Engineer: What is the target?

Analyst: A phage replisome organizer N-terminal domain-containing protein from Lactococcus. The site is mostly helical, with a hydrophobic patch among charged side chains and a loop alongside.

Engineer: The target sequence is: MVEISWIKLSVNIFDDEKMKLIDEMPENDAIFRIWVYLLSLAGKTNDSGLVYLSNHIPYTDEMISALCNRPVSTVRLALKTFRDFGLIEIYDNNMIGISNWEKHQNIDGMV

The starting nanobody, numbered sequentially along its chain, is: QVQLQESGGGLVQAGGSLRLSCAASGNSLSVSAMGWYRQAPGKEREFVAAISRRGSAVYADSVKGRFTISRDNAKNTVYLQMNSLKPEDTAVYYCASLRYGYWGQGTQVTVSS

Folding the sequences together gives this model.
């Protein structure tokens, strides 16, 4: 597997309609930080936007809570928001995938 | 404290239209980001649309192009215009304040084939 050291981030990220809605939510700064953390994990996995540990083990909300040093309730709010807004998909096995990952990394960066 | 009251639900034939309203009362800060969710029998409540204080809107893929969320800040009211309705849109529709987590009581929308 080829490892990458960085990912694209659109310079227009704060003009995005989804990010503008997040700015009006409770804990908006924490939600945004968790978003960037998921993007970093997806980049490290380097598997079409999927976010998992070795052997394809999905991250749990408790793991993300520990890694981000945020309450699990905050992580659950963030994941629900990302799913509702179409920023991520959560598959039947609880695997998290960044929506439109290849499009964003090949053309315009993550937004 | 914020209270949200939905209205405008009803029975409509497939292909028809309805306009839902959500009147908010209380502190003006409670009408920042607002959303619509729906829950069909036996299913989990799902996201439909949301709108920011300034009018930025996001839609679930299942309703894009058919539903339009809008707001009238002078009236503290949020609207959901639902066009080209399908039987799959049958659900109780809930208005929500995304910042504070307040929910309305819900309004039933039934789309007959």
């Amino acid at each position: 597997m080829v490892e990458i050291s960085w990912i694209k981030l659109s310079v227009n990220i704060f003009d995005d309609e989804k990010m503008k809605l997040i700015d009006e939510m409770p804990e908006n700064d924490a939600i945004f930080r968790i978003w960037v953390y998921l993007l970093s994990l997806a980049g490290k996995t380097n598997d079409s936007g999927l976010v998992y540990l070795s052997n394809h083990i999905p991250y749990t909300d408790e793991m993300i809570s520990a890694l981000c040093n945020r309450p699990v309730s905050t992580v659950r709010l963030a994941l629900k928001t990302f799913r509702d807004f179409g920023l991520i998909e959560i598959y039947d096995n609880n695997m998290i995938g960044i929506s439109n990952w290849e499009k964003h990394q090949n053309i315009d960066g993550m937004v | 404290q914020v209270q949200l009251q939905e209205s405008g639900g009803g029975l409509v034939q497939a292909g028809g239209s309805l306009r839902l309203s959500c009147a908010a009362s209380g502190n003006s800060l409670s009408v920042s980001a607002m959303g619509w969710y729906r829950q069909a029998p036996g299913k989990e409540r799902e996201f439909v649309a949301a709108i920011s204080r300034r009018g930025s809107a996001v839609y679930a893929d299942s309703v894009k192009g058919r539903f339009t969320i809008s707001r009238d800040n002078a009236k503290n009211t949020v609207y959901l215009q639902m066009n080209s309705l399908k039987p799959e849109d049958t659900a109780v529709y809930y208005c929500a304040s995304l910042r504070y987590g307040y929910w309305g009581q819900g309004t039933q929308v039934t789309v007959s084939s």

How does it sit?

Analyst: Its CDR2 covers target Leu21 and reaches Glu17, Lys18 and Lys20. Backbone groups in CDR1 and CDR2 hydrogen-bond to target Glu24, framework Tyr37 and Phe47 meet target Asp84 and Phe85, and CDR3 touches target Pro26. All structures and outcomes here are computed, with no binding measured.

Engineer: Is the interaction likely to be reinforced by R99T?

Analyst: Yes, it is predicted to be reinforced. In CDR3, Arg99 rests against target Pro26, whereas Thr99 hydrogen-bonds to the backbone of target Glu24. A short hydroxyl side chain probably suits that spot better than a long, flexible one. This design becomes the baseline.

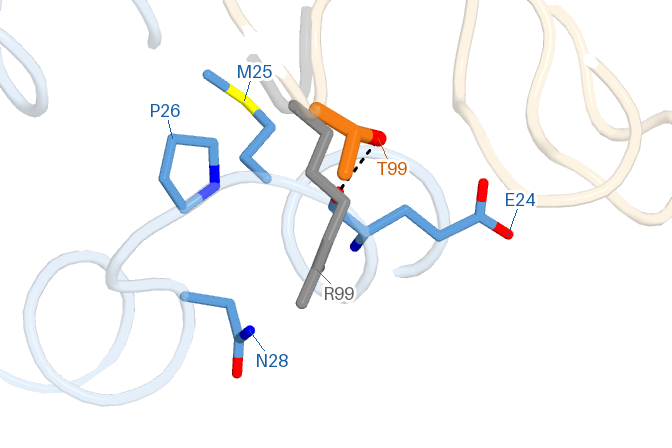
R99T near target Glu24, Met25 and Pro26, with the old side chain gray, the new one orange and target residues blue. Throughout, dashed lines are the polar contacts of just the one model drawn; some don't hold up in repeat predictions, and the text doesn't count them.

Engineer: Would the nanobody bind better or worse after S32N and R54D?

Analyst: Better, by prediction. In CDR2, Arg54 only grazes target Glu24, while Asp54 forms a salt bridge with target Lys20. Binder Leu98 also reaches target Phe85, though binder Ser56 loses its hydrogen bond to Glu17. Asn32 in CDR1 makes no lasting contact. The charge pairing is a plausible cause, but neither mutation is tried alone. Both join the baseline.

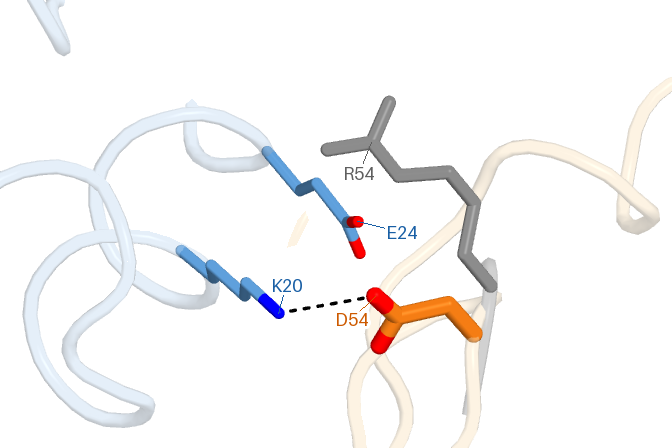
R54D beside target Lys20 and Glu24.

Engineer: How do V58F and L98F affect recognition of the target?

Analyst: Predicted recognition suffers badly. Val58 in CDR2 lies against target Glu17, Lys18, Leu21 and Phe85. Phe58 loses Leu21, as does binder Ser52, and binder Ser56 leaves Glu17. Phe98 keeps leucine's contact with Phe85, and binder Tyr37 engages Asp84. The ring at 58 may displace CDR2, though this pair cannot assign blame. Neither is kept.

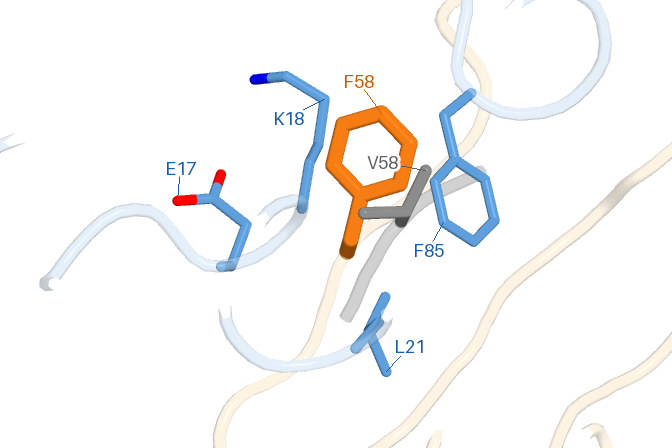
V58F among target Glu17, Lys18, Leu21 and Phe85.

Engineer: Could L98F alone cost the nanobody some of its grip?

Analyst: Yes, the modelled grip loosens. Either side chain at this CDR3 position touches target Phe85, and binder Tyr37 even gains hydrogen bonds to target Lys80 and Asp84. The contacts don't explain the decline. Leu98 stays.

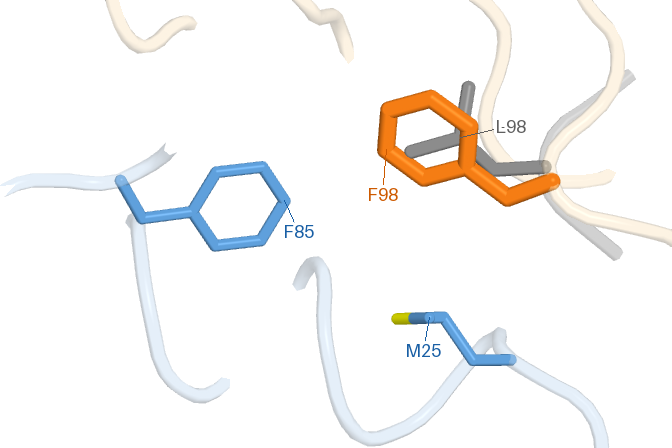
L98F near target Met25 and Phe85.

Engineer: How would you describe the impact of I51L on binding?

Analyst: Negative, according to the prediction. Both isoleucine and leucine at this CDR2 position just brush target Leu21, so the interface offers no explanation. Isoleucine's branching may support the loop's shape better, and it remains.

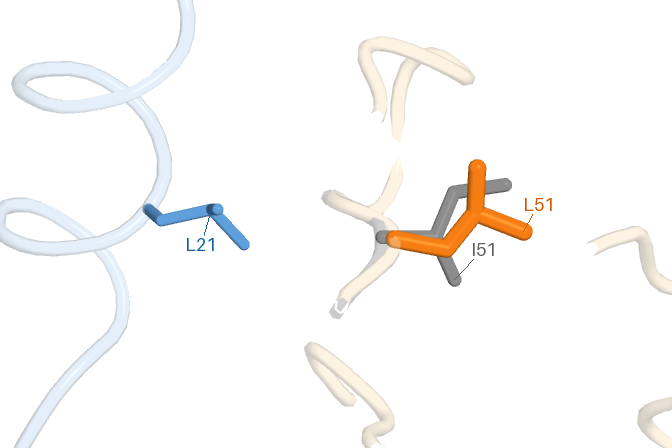
I51L near target Leu21.

Engineer: Are S52L, D54S, V58L and T99A likely to reinforce the interaction?

Analyst: No, it is predicted to be severely undermined, and the nanobody has no reliable placement. Ser54 cannot form the salt bridge to target Lys20, Ala99 lacks the hydroxyl for Glu24's backbone, and both leucines add bulk near target Leu21. Any of these could contribute, and all are dropped.

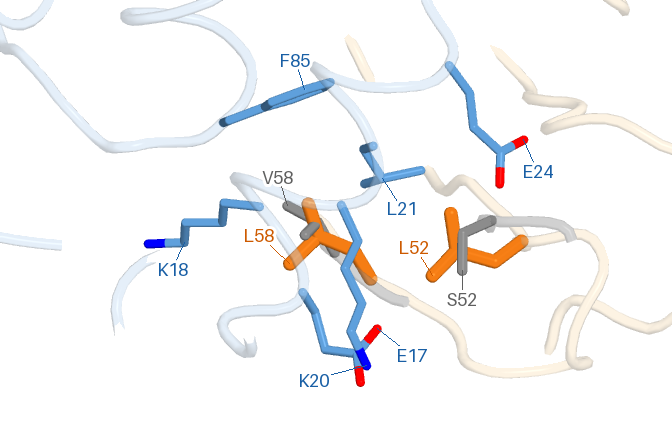
V58L and S52L around target Glu17, Lys20, Leu21 and Phe85.

Engineer: Would binding be better or worse after S52T, R53S, V58L and T99R?

Analyst: Neither, it is expected to be similar. Thr52 adds target Lys20 to its Leu21 contact, Ser53 gains a further hydrogen bond to target Glu24, and Leu58 keeps valine's partners. Meanwhile Arg99 gives up threonine's hydrogen bond, and binder Ser56 and Leu98 lose contact. Gains may offset losses. The baseline stands.

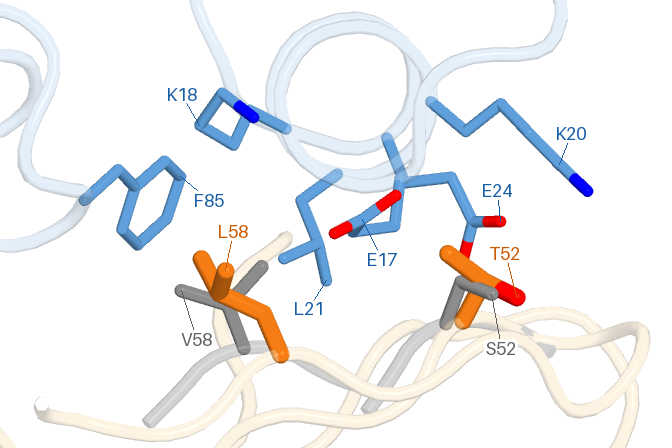
V58L and S52T near target Lys18, Lys20, Leu21 and Glu24.

Engineer: What does V58F by itself do to recognition?

Analyst: Recognition suffers heavily in the prediction. Binder residues 58 and 52 again lose target Leu21, while Ser56 leaves target Glu17 and Leu98 leaves target Phe85. Since leucine at 58 can preserve the local contacts, I infer that the rigid ring is too large and props the surfaces apart. Val58 stays.

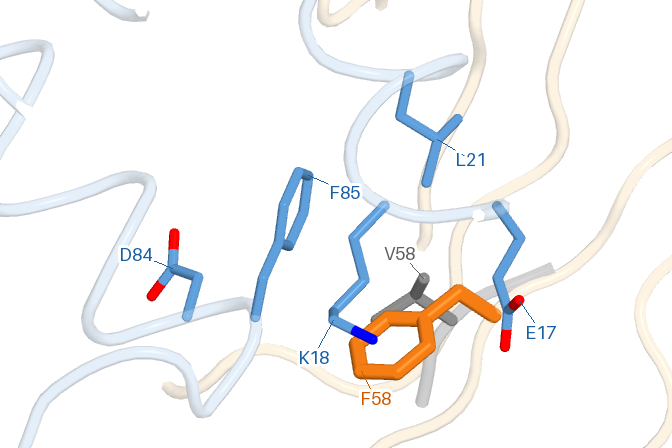
V58F beside target Glu17, Lys18, Leu21 and Phe85.

Engineer: Could V31Y, A33L, S56N and L98V cost it some grip?

Analyst: Yes, the predicted grip loosens drastically, leaving no trustworthy binding position. In the baseline, Ala33 sits against target Glu24, Ser56 against Glu17 and Leu98 against Phe85, while Val31 has no steady partner. Leu33 might crowd Glu24 and Val98 might fall short, but the effects can't be separated. None carries forward.

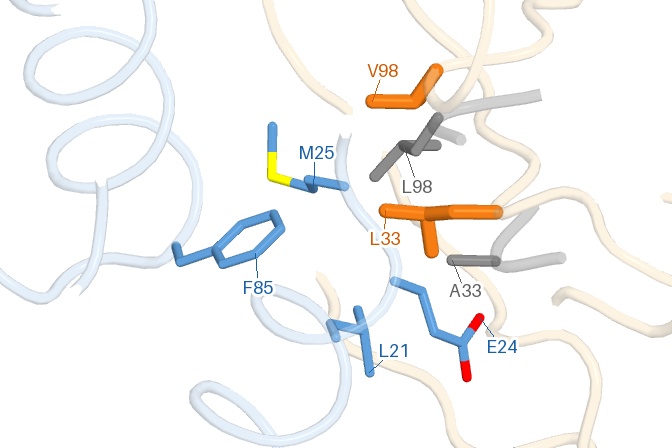
A33L and L98V near target Leu21, Glu24, Met25 and Phe85.

Engineer: What is the impact of V58F together with T99Q?

Analyst: Strongly negative, as modelled. Phe58 brings the same losses around target Leu21 as before, and Gln99 trades threonine's hydrogen bond for faint contact with target Glu24, Met25 and Pro26. V58F alone does comparable harm, so this says little about glutamine. Both are discarded.

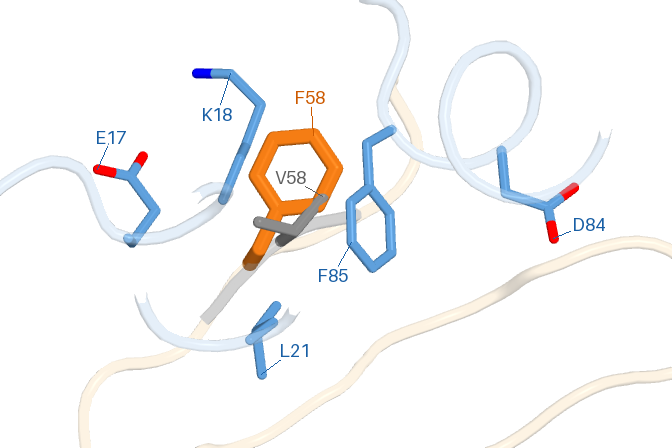
V58F with target Lys18, Leu21, Asp84 and Phe85.

Engineer: Is S52K likely to reinforce the interaction?

Analyst: No, the prediction has it greatly undermined, with no dependable arrangement of the complex. Ser52 fits against target Leu21. Lysine would put a long, positive side chain there, near target Lys20, so crowding and repulsion are both plausible. Serine stays.

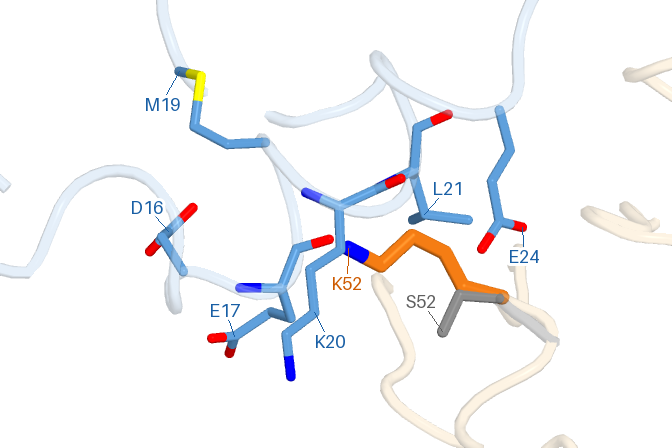
S52K laid onto the earlier design's pose, near target Glu17, Lys20, Leu21 and Glu24.

Engineer: Would it bind better or worse after R53K?

Analyst: Neither, predicted binding is similar. Both residues lie against target Glu24 and hydrogen-bond to it through their backbone. That bond also survives with serine, which suggests the side chain matters little here. The baseline keeps Arg53.

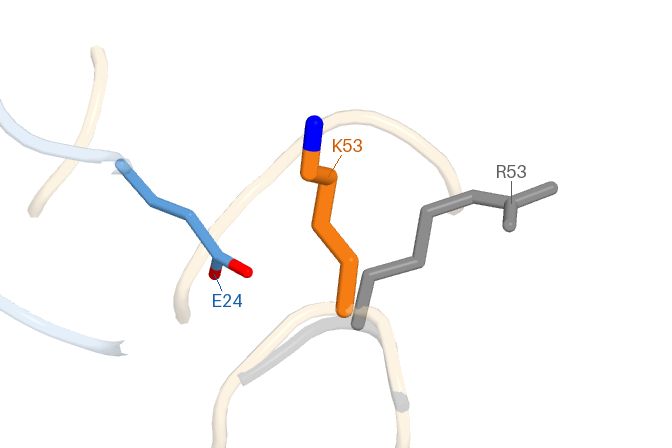
R53K beside target Glu24.

Engineer: Could you help me understand the effect of V31F on recognition?

Analyst: Computed recognition looks essentially the same. Neither valine nor phenylalanine at this CDR1 position holds any contact with the target, so the extra hydrophobic surface presumably has nothing to bury. Val31 remains.

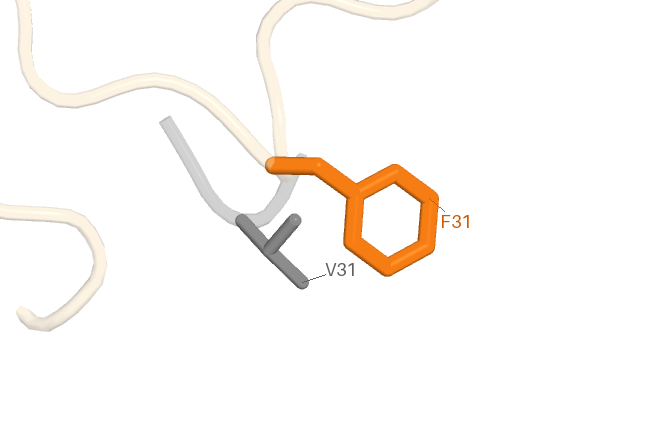
V31F, with no target residue close enough to be drawn.

Engineer: Could D54P, S56I, L98I and T99I loosen its grip?

Analyst: Yes, the expected grip is far weaker, and the nanobody's placement becomes uncertain. Pro54 removes the charge that pairs with target Lys20, and Ile99 removes the hydroxyl that meets target Glu24. The other isoleucines alter the shapes facing Glu17 and Phe85. No single culprit can be named, and the baseline holds.

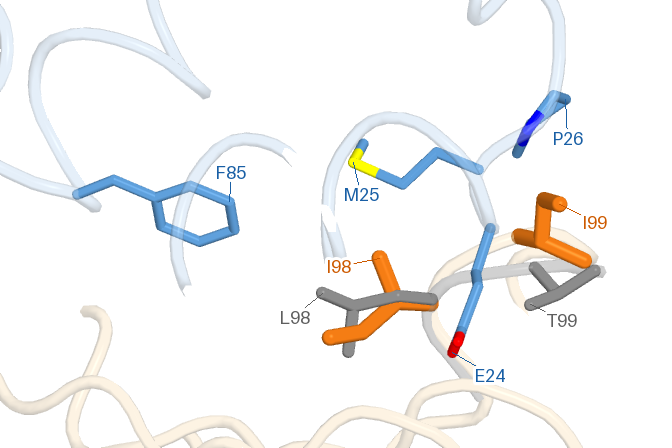
T99I and L98I laid onto the earlier design's pose, near target Glu24, Met25, Pro26 and Phe85.

Engineer: How would you describe the impact of A50F?

Analyst: Very negative in the prediction, which yields no convincing complex. Ala50 in CDR2 sets its methyl group directly against target Leu21. There is probably no room for a ring, however hydrophobic the partner. Alanine stays.

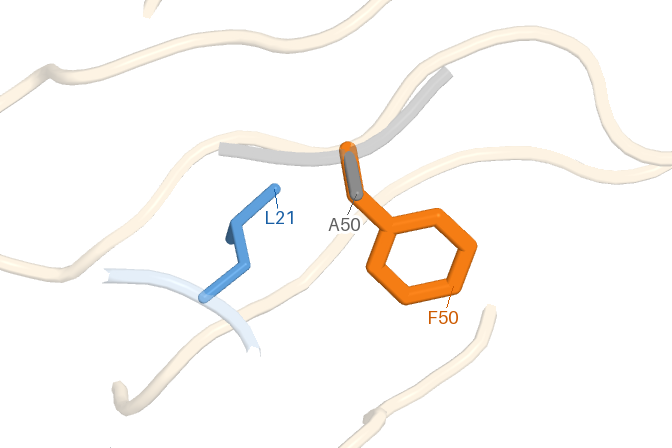
A50F next to target Leu21.

Engineer: Is the interaction likely to be reinforced by I51V, D54G, L98F and T99N?

Analyst: No, it is predicted to be undermined. Gly54 loses the salt bridge to target Lys20, and Asn99 loses the hydrogen bond to Glu24's backbone. Val51 remains peripheral. Phe98 adds target Met25, binder Tyr37 bonds to Lys80 and Asp84, and binder Ser56 reaches Lys20, but these gains apparently don't compensate. The set is dropped.

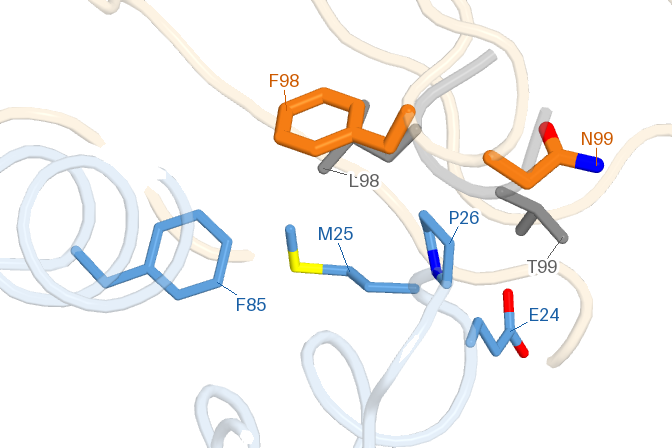
L98F and T99N near target Glu24, Met25, Pro26 and Phe85.

Engineer: Would binding be better or worse after S52D?

Analyst: Much worse, the prediction says. Asp52 keeps the contact with target Leu21 and forms a salt bridge with target Lys20, but binder Asp54 loses its own, and Leu98 leaves Phe85. The new carboxylate also sits near negative target Glu24, so it seems to move a salt bridge while adding repulsion. Ser52 stays, and with lysine also unfavorable, this position appears to want no charge.

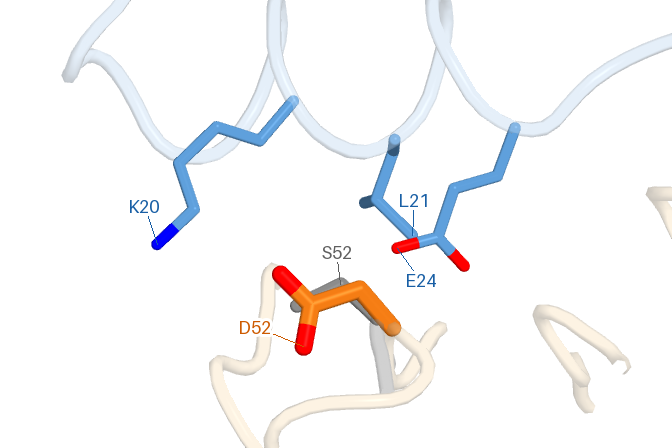
S52D among target Lys20, Leu21 and Glu24.

Engineer: How do A57H, L98F, T99Q and G101L affect recognition?

Analyst: Predicted recognition improves. In CDR3, Gly101 has no steady contact, whereas Leu101 settles against target Pro26 and Leu77. Phe98 spans target Met25 and Phe85, and binder Tyr37 hydrogen-bonds to Lys80 and Asp84. His57 in CDR2 only skims the target, Gln99 gives up threonine's hydrogen bond, and binder Val58 loses Glu17. Since L98F alone is unfavorable, context matters. Leu101's new hydrophobic contact is a plausible contributor, but it is never isolated. All four join the baseline.

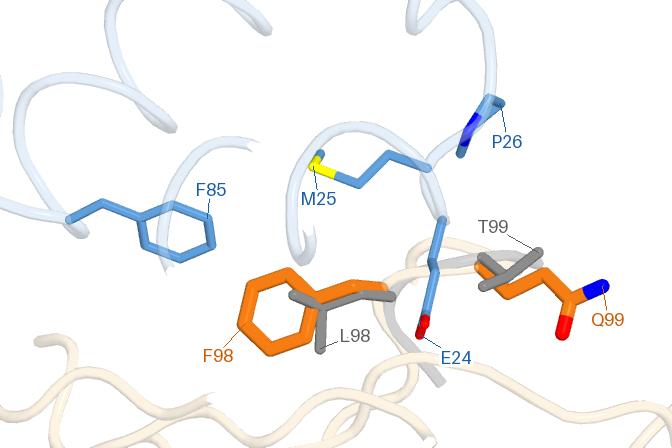
L98F and T99Q near target Glu24, Met25, Pro26 and Phe85.

Engineer: Which design is best overall?

Analyst: That last one, carrying S32N, R54D, A57H, L98F, R99Q and G101L relative to the start. It is predicted to bind far better than the starting nanobody, with a confidently modelled interface.

Its sequence is: QVQLQESGGGLVQAGGSLRLSCAASGNSLSVNAMGWYRQAPGKEREFVAAISRDGSHVYADSVKGRFTISRDNAKNTVYLQMNSLKPEDTAVYYCASFQYLYWGQGTQVTVSS

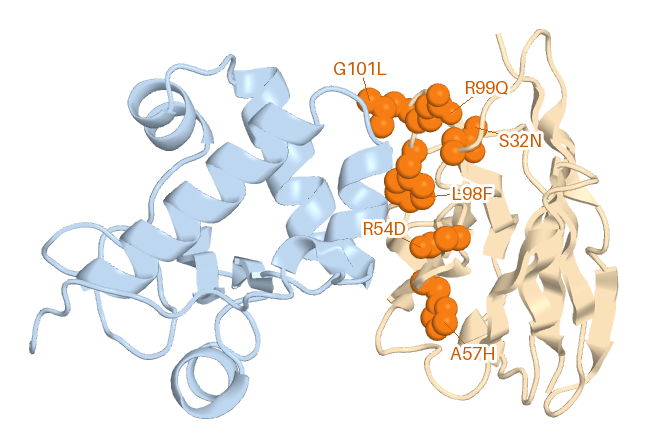
The whole final complex, with the target pale blue, the binder pale orange and side chains that differ from the start as orange spheres.

Engineer: What does this target want from a binder?

Analyst: The predictions favor a close fit over target Leu21 and Phe85, with small binder Ala50, small and neutral Ser52, and aliphatic Val58 beside framework Phe47. Around that core, they favor designs with Asp54 pairing with target Lys20, the backbone of binder residues 33 and 53 bonding to target Glu24, and binder Tyr37 reaching Lys80 and Asp84.

In CDR3, they favor hydrophobic coverage of target Met25, Pro26 and Leu77 by Phe98 and Leu101, though only as part of a combination. Threonine beats arginine at 99, but its hydrogen bond is dispensable in the final design. The predictions argue against phenylalanine at 50 or 58, either charge at 52, and leucine at 51.